# Shaping a nanobody against a DUF1659 protein

The target is a DUF1659 domain-containing protein from Bacillota: MAIVSTELEGKVTLVLNNGVDGDGNTLTKSKSFSKLKPEATDEDIYSVISGMASLQEKPVVAVRKTEEYDLVDQA

The starting nanobody, numbered sequentially along its chain: QVQLVESGGGLVQPGGSLRLSCAASRSSLSYSPYGWYRQAPGKERESVASHLDDDLIMYADSVKGRFTISRDNAKNTVYLQMNSLKPEDTAVYYCTTASLRRGRQSWGQGTQVTVSS

In silico complex, binder last:
Amino acid sequence: MAIVSTELEGKVTLVLNNGVDGDGNTLTKSKSFSKLKPEATDEDIYSVISGMASLQEKPVVAVRKTEEYDLVDQA
Amino acid sequence: QVQLVESGGGLVQPGGSLRLSCAASRSSLSYSPYGWYRQAPGKERESVASHLDDDLIMYADSVKGRFTISRDNAKNTVYLQMNSLKPEDTAVYYCTTASLRRGRQSWGQGTQVTVSS
Repeated sequence: MAIVSTELEGKVTLVLNNGVDGDGNTLTKSKSFSKLKPEATDEDIYSVISGMASLQEKPVVAVRKTEEYDLVDQA
Repeated sequence: QVQLVESGGGLVQPGGSLRLSCAASRSSLSYSPYGWYRQAPGKERESVASHLDDDLIMYADSVKGRFTISRDNAKNTVYLQMNSLKPEDTAVYYCTTASLRRGRQSWGQGTQVTVSS
């Protein structure tokens, strides 16, 4: 059995603090950029999305990278 | 690789209006962040408007209430409607979009806007 991990298209998500609800829980607002198989470093990805979002005033909680893989038996 | 071509700049009197266009080719703008920057003589390039999502559209404080960014997906074209123009809006305006896959921004050649009495 020869299992190979094959990377699929993933996404990058900008996650913003959107205040708190009546129970004190942090609310978030996010925008995902899908169909993404990055050829760039995490630093370059962060720089680009931060630059495009430079005017927004909500605190950045995260720039979230999501990767997906198929495990494929090539035997 | 996306190509961006700006148009619609020109000379206008204070209080006037202009609509800038940015036609994209070789890639759709539908899933990419896009925006407008400007650079006045002797100043650094500054962000004017950005669209990350329909409910995540942002404007520089200096243009809020006067400028509106929009997109026509059928024409693969983005617009900047500029109203109540002031002399301090004089600049070269650039359309931009980002490729998160390549970690880079793409830029047009720019279009000159001059607001003068």

Every structure and binding outcome here is computed by a model, and none is measured at the bench.

## The CDR3 and CDR2 loops

Problem: Round 1 mutates the nanobody from A to Y at position 98, where the CDR3 alanine rests against target M52. Which word describes the predicted effect on binding?

Solution: Decline. The model cannot place the variant reliably, perhaps because tyrosine needs more room than alanine leaves.

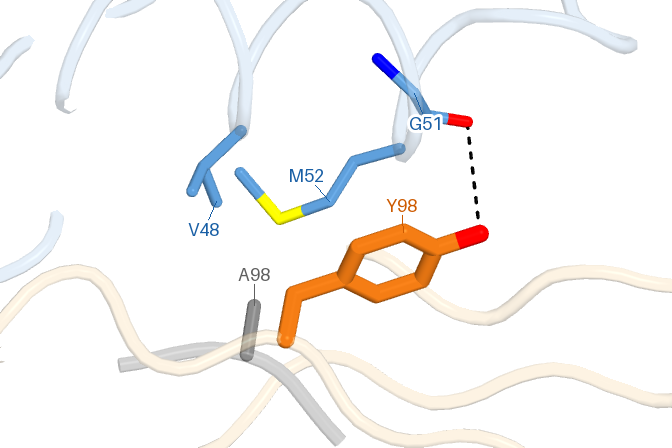
A to Y at position 98, with the old side chain gray, the new one orange, and target V48, G51 and M52 blue. The close-ups each come from a single predicted structure, whose polar contacts are dashed; the description keeps to bonds found in a majority of the models.

Problem: Round 2 tries D to G at position 53, where the CDR2 aspartate forms a salt bridge with target K31. How is binding expected to compare with the running best?

Solution: Likely improved, so G53 is carried forward. It only grazes K31, and binder L56 loses target K29. The contacts do not explain the gain, though glycine may ease the loop's turn.

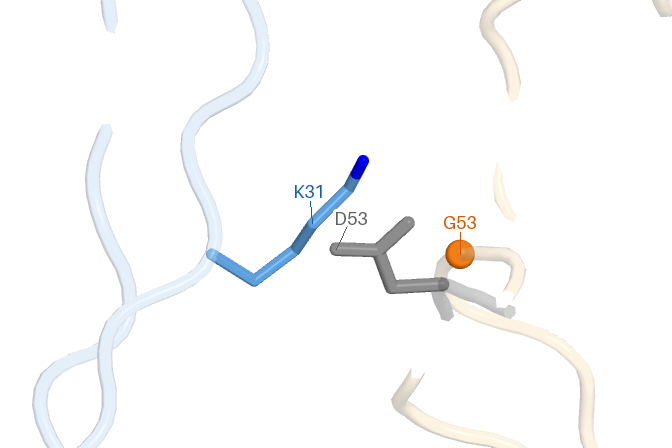
D to G at position 53, beside target K31.

Problem: Round 3 combines L to F at position 100 with R to G at position 102. The leucine meets target V12, F33, L36 and I49, while the arginine brushes target E39 and A40. Is a gain or a loss predicted?

Solution: A large loss, with no dependable binding geometry. The ring may crowd the hydrophobic patch, or glycine may loosen CDR3.

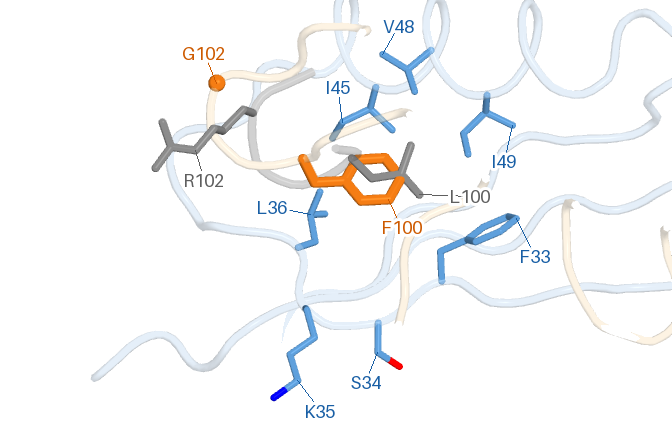
L to F at position 100 and R to G at position 102, with target F33, L36 and I49.

Problem: Round 4 pairs R to G at position 102 with L to F at position 52, where leucine lies against target F33, M52 and A53. Where does this variant stand in predicted binding?

Solution: Far behind the running best, and without a settled placement. Suspicion falls on the glycine shared with round 3, though nothing yet isolates it.

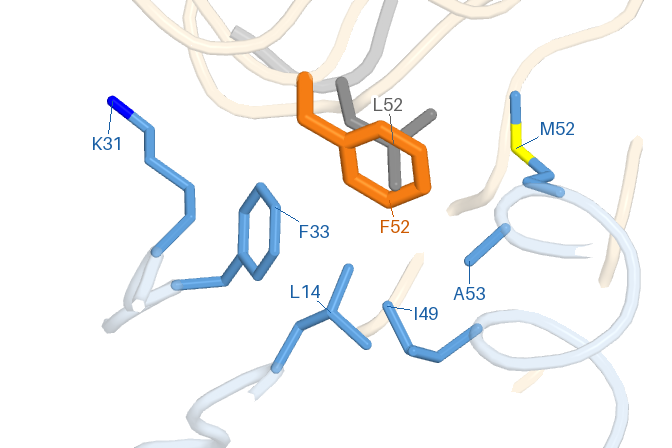
L to F at position 52, with target L14, F33, M52 and A53.

Problem: Round 5 makes L to D at position 52, on that same patch, and R to Y at position 104, where arginine skims target V48. What is the modelled consequence?

Solution: Decline, and a steep one. No trustworthy complex emerges. Burying a carboxylate among hydrophobic side chains is probably costly, but the tyrosine may contribute.

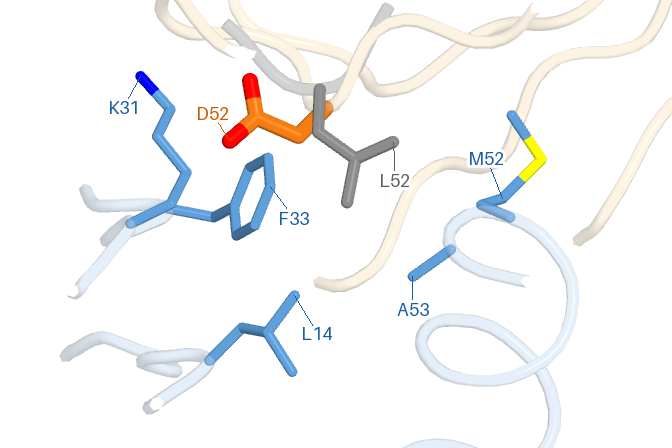
L to D at position 52, laid onto the earlier design's pose, with target F33, M52 and A53.

Problem: Round 6 tries M to L at position 58, where methionine contacts target L55 and Q56. What binding outcome should we expect?

Solution: Likely comparable to the running best, which keeps M58. Leucine meets target A53 and L55, binder D55 gains a salt bridge to target K31, and binder L52 loses target F33. Either hydrophobic side chain seems adequate.

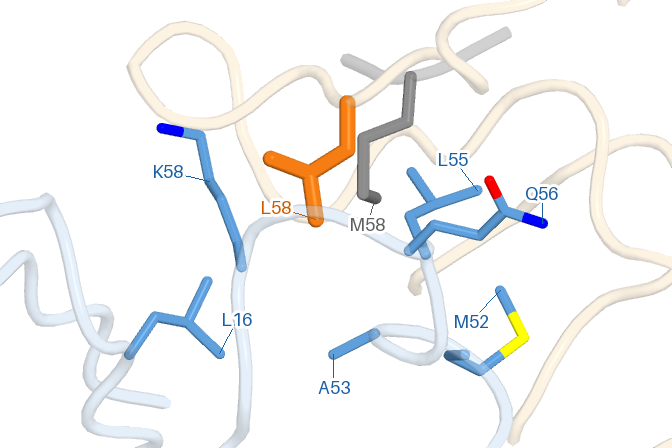
M to L at position 58, with target A53, L55 and Q56.

## Around target F33 and M52

Problem: Round 7 makes L to F at position 52 alone, replacing the leucine against target F33, M52 and A53. Would predicted binding gain or lose?

Solution: Neither, so leucine stays. The ring keeps those partners and adds target L14, while binder P33 loses target M52. This points to G102 as the liability in round 4, at least in that pairing.

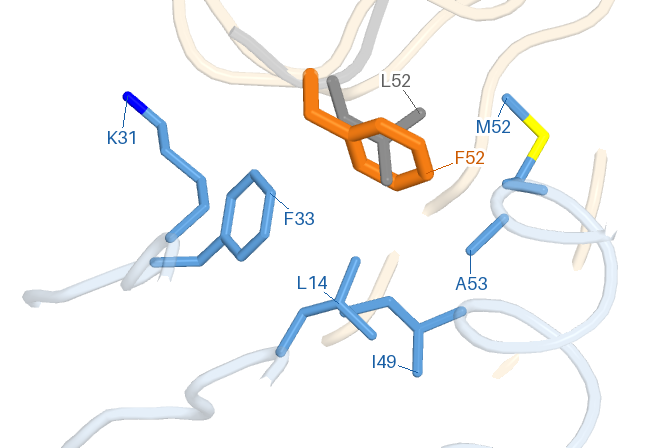
L to F at position 52, with target L14, F33, M52 and A53.

Problem: Round 8 combines P to A at position 33 with L to I at position 100. The CDR1 proline touches target F33 and M52, and the leucine target V12, F33, L36 and I49. Where does the model place this variant?

Solution: Ahead of the running best, and both mutations are kept. Binder A33 retains target M52, while I100 meets target F33, V48 and I49. Binder R101 gains a hydrogen bond to the backbone of target K35 but loses contacts with target E39. The loops may seat better, though neither mutation can be credited alone.

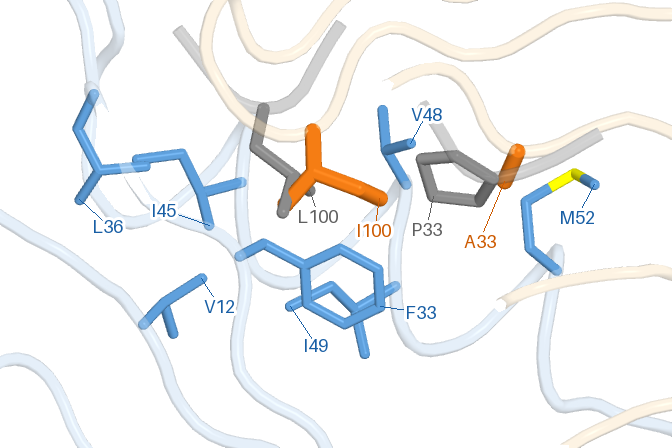
L to I at position 100 and P to A at position 33, with target F33, V48, I49 and M52.

Problem: Round 9 makes A to E at position 33 and L to F at position 52. Both old residues touch target M52, and the leucine also target F33 and A53. Which word sums up the predicted change?

Solution: Improvement, and both are carried forward. Binder E33 lies against target F33 and M52, and binder F52 adds target L14. Glutamate makes no salt bridge, so its methylene groups may supply packing. Since F52 was neutral earlier, the gain could come from glutamate or from the ring's changed surroundings.

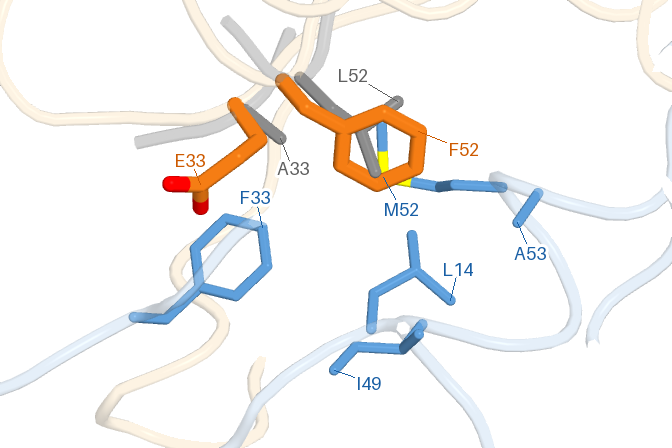
L to F at position 52 and A to E at position 33, with target L14, F33 and M52.

## The target helix and its flanking loops

Problem: Round 10 tries Y to R at position 59, where tyrosine lightly touches target L55 and E57. How should binding compare with the running best?

Solution: Likely comparable, the model says, so Y59 remains. Arginine hydrogen-bonds to target E57 through backbone but forms no salt bridge, suggesting that its charge adds little.

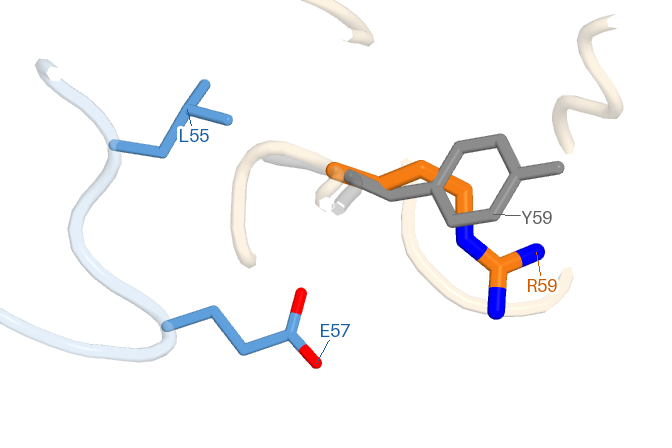
Y to R at position 59, with target L55 and E57.

Problem: Round 11 combines G to Q at position 35 with S to A at position 50. The glycine grazes target M52, while the serine rests against it and hydrogen-bonds to its backbone. Is this a predicted gain or loss?

Solution: A large loss. Glutamine now presses against target M52, but alanine lacks the hydroxyl for that bond and makes only faint contact. The missing bond, crowding by glutamine, or both could be responsible.

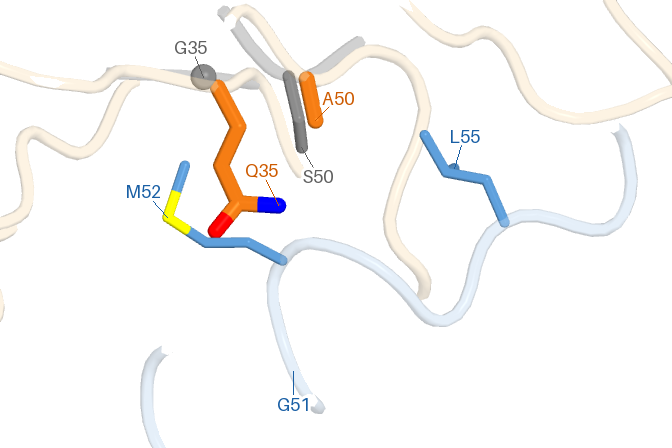
S to A at position 50 and G to Q at position 35, with target G51, M52 and L55.

Problem: Round 12 makes R to S at positions 102 and 104. Binder R102 now lies against the like-charged target K37 and forms a salt bridge with target E39, while R104 skims target E39 and V48. Where does predicted binding stand?

Solution: Level with the running best, which keeps its arginines. The serines scarcely reach the target. Relief of repulsion near K37 may offset the lost bridge, and serine's tolerance suggests that G102 suffered from flexibility.

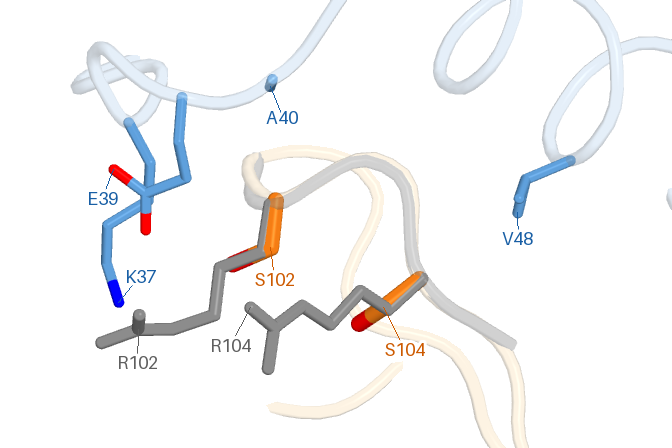
R to S at positions 102 and 104, with target K37, E39, A40 and V48.

Problem: Round 13 tries F to N at position 52, where the ring spans target L14, F33, M52 and A53. What is the computed consequence?

Solution: Decline, by a wide margin. Asparagine retains only target F33, and binder S50 and D55 lose their hydrogen bonds to target M52 and K29, respectively. A small polar group probably leaves this hydrophobic patch poorly covered and unsettles its neighbours.

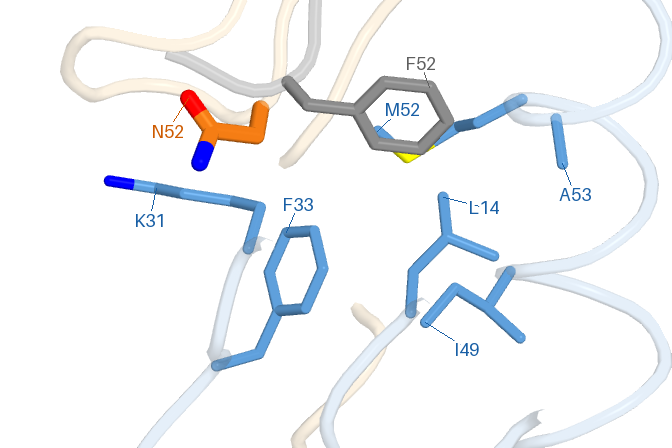
F to N at position 52, with target L14, F33, M52 and A53.

Problem: Round 14 makes Y to L at position 59, at the fringe of target L55 and E57. What outcome is expected?

Solution: Likely comparable binding, and the running best stands. Leucine brushes the same residues. With arginine also tolerated, this side chain appears to matter little.

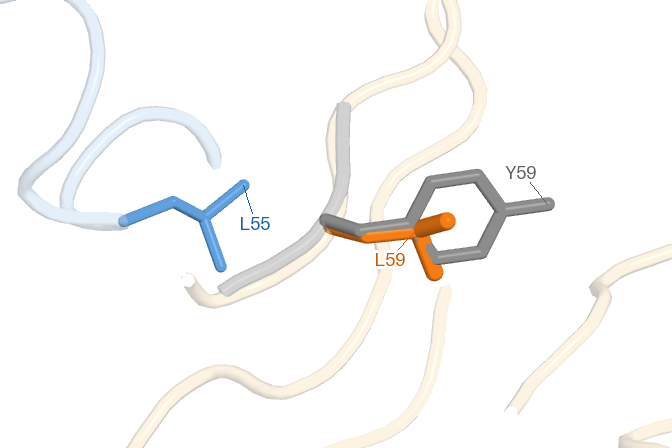
Y to L at position 59, beside target L55.

## CDR3 and the centre of the interface

Problem: Round 15 combines R to Y at position 101 with Q to I at position 105. The arginine lies along target K35 and L36 and hydrogen-bonds to the backbones of K35 and K37, while the glutamine touches target V48. Does the model predict a gain or a loss?

Solution: A loss. Tyrosine keeps the backbone pairing with K37 but shifts to target F33 and S34, giving up the K35 bond. Isoleucine still meets V48, so position 101 is the likelier cause, though unproven.

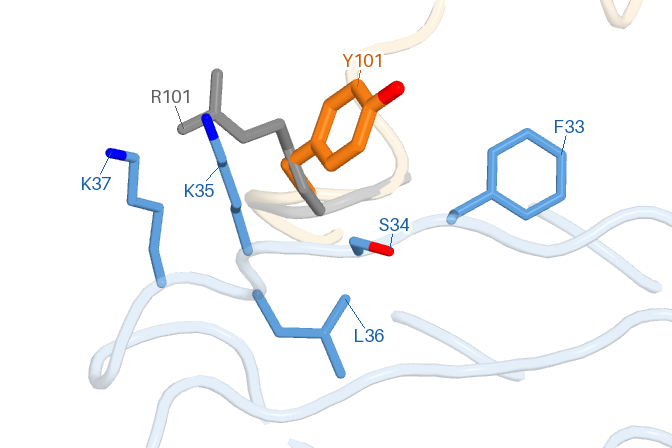
R to Y at position 101, with target F33, S34, K35 and K37.

Problem: Round 16 makes F to L at position 52 and I to L at position 100. The ring covers target L14, F33, M52 and A53, and the isoleucine target F33 and I49. Where does this variant fall in predicted binding?

Solution: Behind the running best. Binder L52 reaches only target M52 and A53, while L100 keeps isoleucine's partners and adds target V48. Evidently at least one replaced residue helps alongside E33, plausibly the ring through its broader coverage.

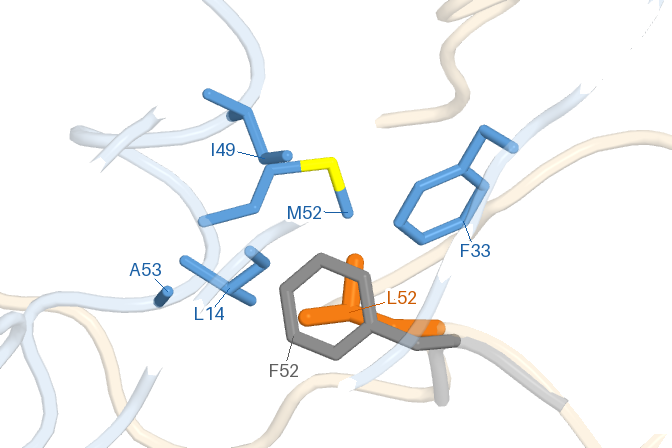
F to L at position 52, with target L14, F33, M52 and A53.

Problem: Round 17 pairs G to Q at position 35 with S to G at position 50. Both sit by target M52, whose backbone the serine hydrogen-bonds. Which word fits the prediction?

Solution: Decline, and a severe one, with no reliable docking. As in round 11, the hydroxyl goes and glutamine arrives together, so their effects cannot be separated.

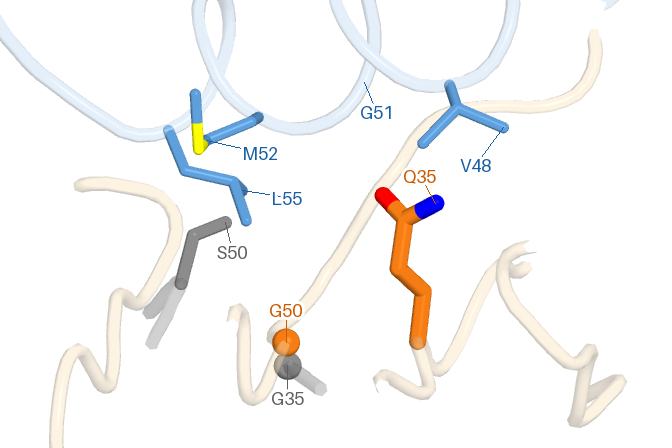
S to G at position 50 and G to Q at position 35, with target G51, M52 and L55.

Problem: Round 18 combines Y to D at position 34 with R to Y at position 101. The old tyrosine grazes target M52, and the arginine runs along target K35 to K37. How is binding expected to fare against the running best?

Solution: Likely much impaired, and the model finds no convincing arrangement. Losing arginine may hurt, as suspected in round 15, and aspartate may remove aromatic support from CDR1.

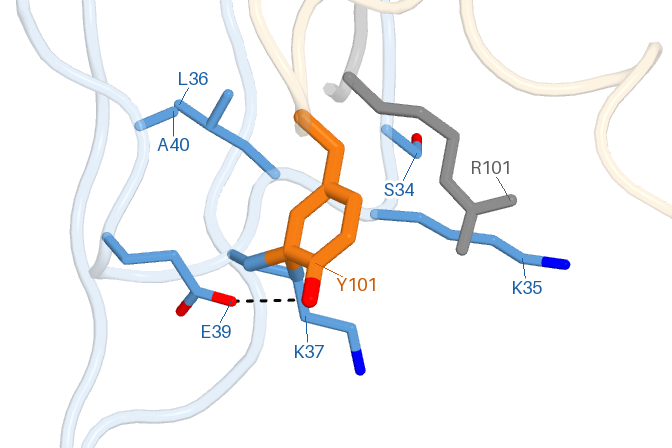
R to Y at position 101, with target K35, L36 and K37.

Problem: Round 19 tries G to S at position 103, where glycine lightly touches target A40, D44, I45 and V48. Would that be a gain or a loss in modelled binding?

Solution: A loss. Serine sits more closely against A40, D44 and I45, so added contact does not ensure improvement. The loop may need glycine's small size or backbone freedom here.

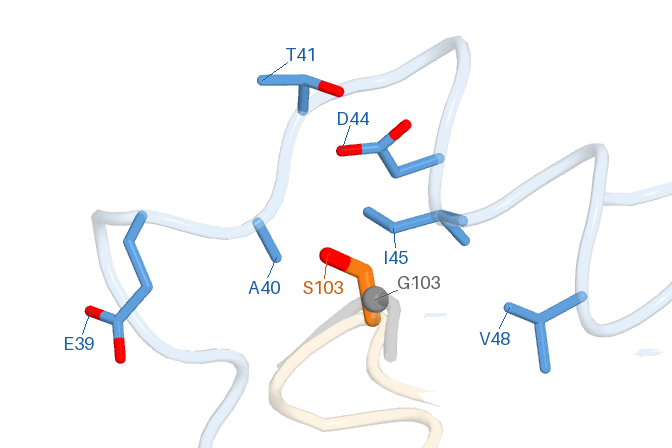
G to S at position 103, with target A40, D44 and I45.

## The whole interface

The overall best is the round 9 design, carrying P to E at position 33, L to F at position 52, D to G at position 53 and L to I at position 100. It is predicted to bind far better than the start, with moderate confidence in the modelled interface.

Its sequence: QVQLVESGGGLVQPGGSLRLSCAASRSSLSYSEYGWYRQAPGKERESVASHFGDDLIMYADSVKGRFTISRDNAKNTVYLQMNSLKPEDTAVYYCTTASIRRGRQSWGQGTQVTVSS

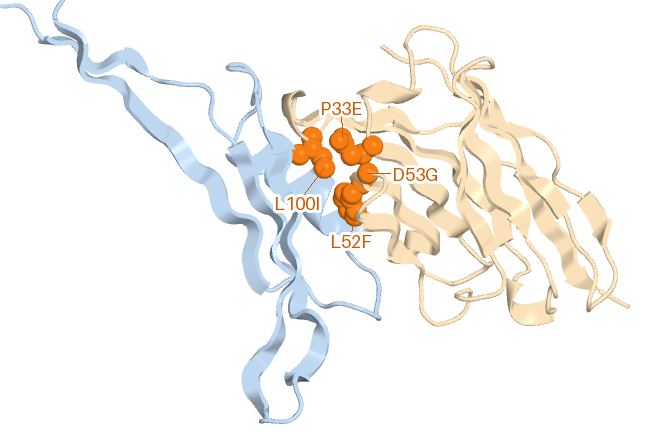
The final complex, with the target pale blue, the binder pale orange and side chains that differ from the start as orange spheres.

What does this target want? The predictions favor hydrophobic coverage around target F33 and M52, supplied by binder F52 and I100 with E33 alongside, and methionine or leucine at binder position 58 against target L55. Around that centre, they favor designs keeping binder S50 and R101, which hydrogen-bond to the target's backbone. They also prefer small residues at several binder positions: glycine at 53 and 103, alanine at 98, and possibly glycine at 35.

They argue against a small polar residue at binder position 52 and probably against glycine at 102. Tyrosine at 101, phenylalanine at 100, and glutamine at 35 with loss of the hydroxyl at 50 also look unfavorable, though that evidence comes only from paired mutations.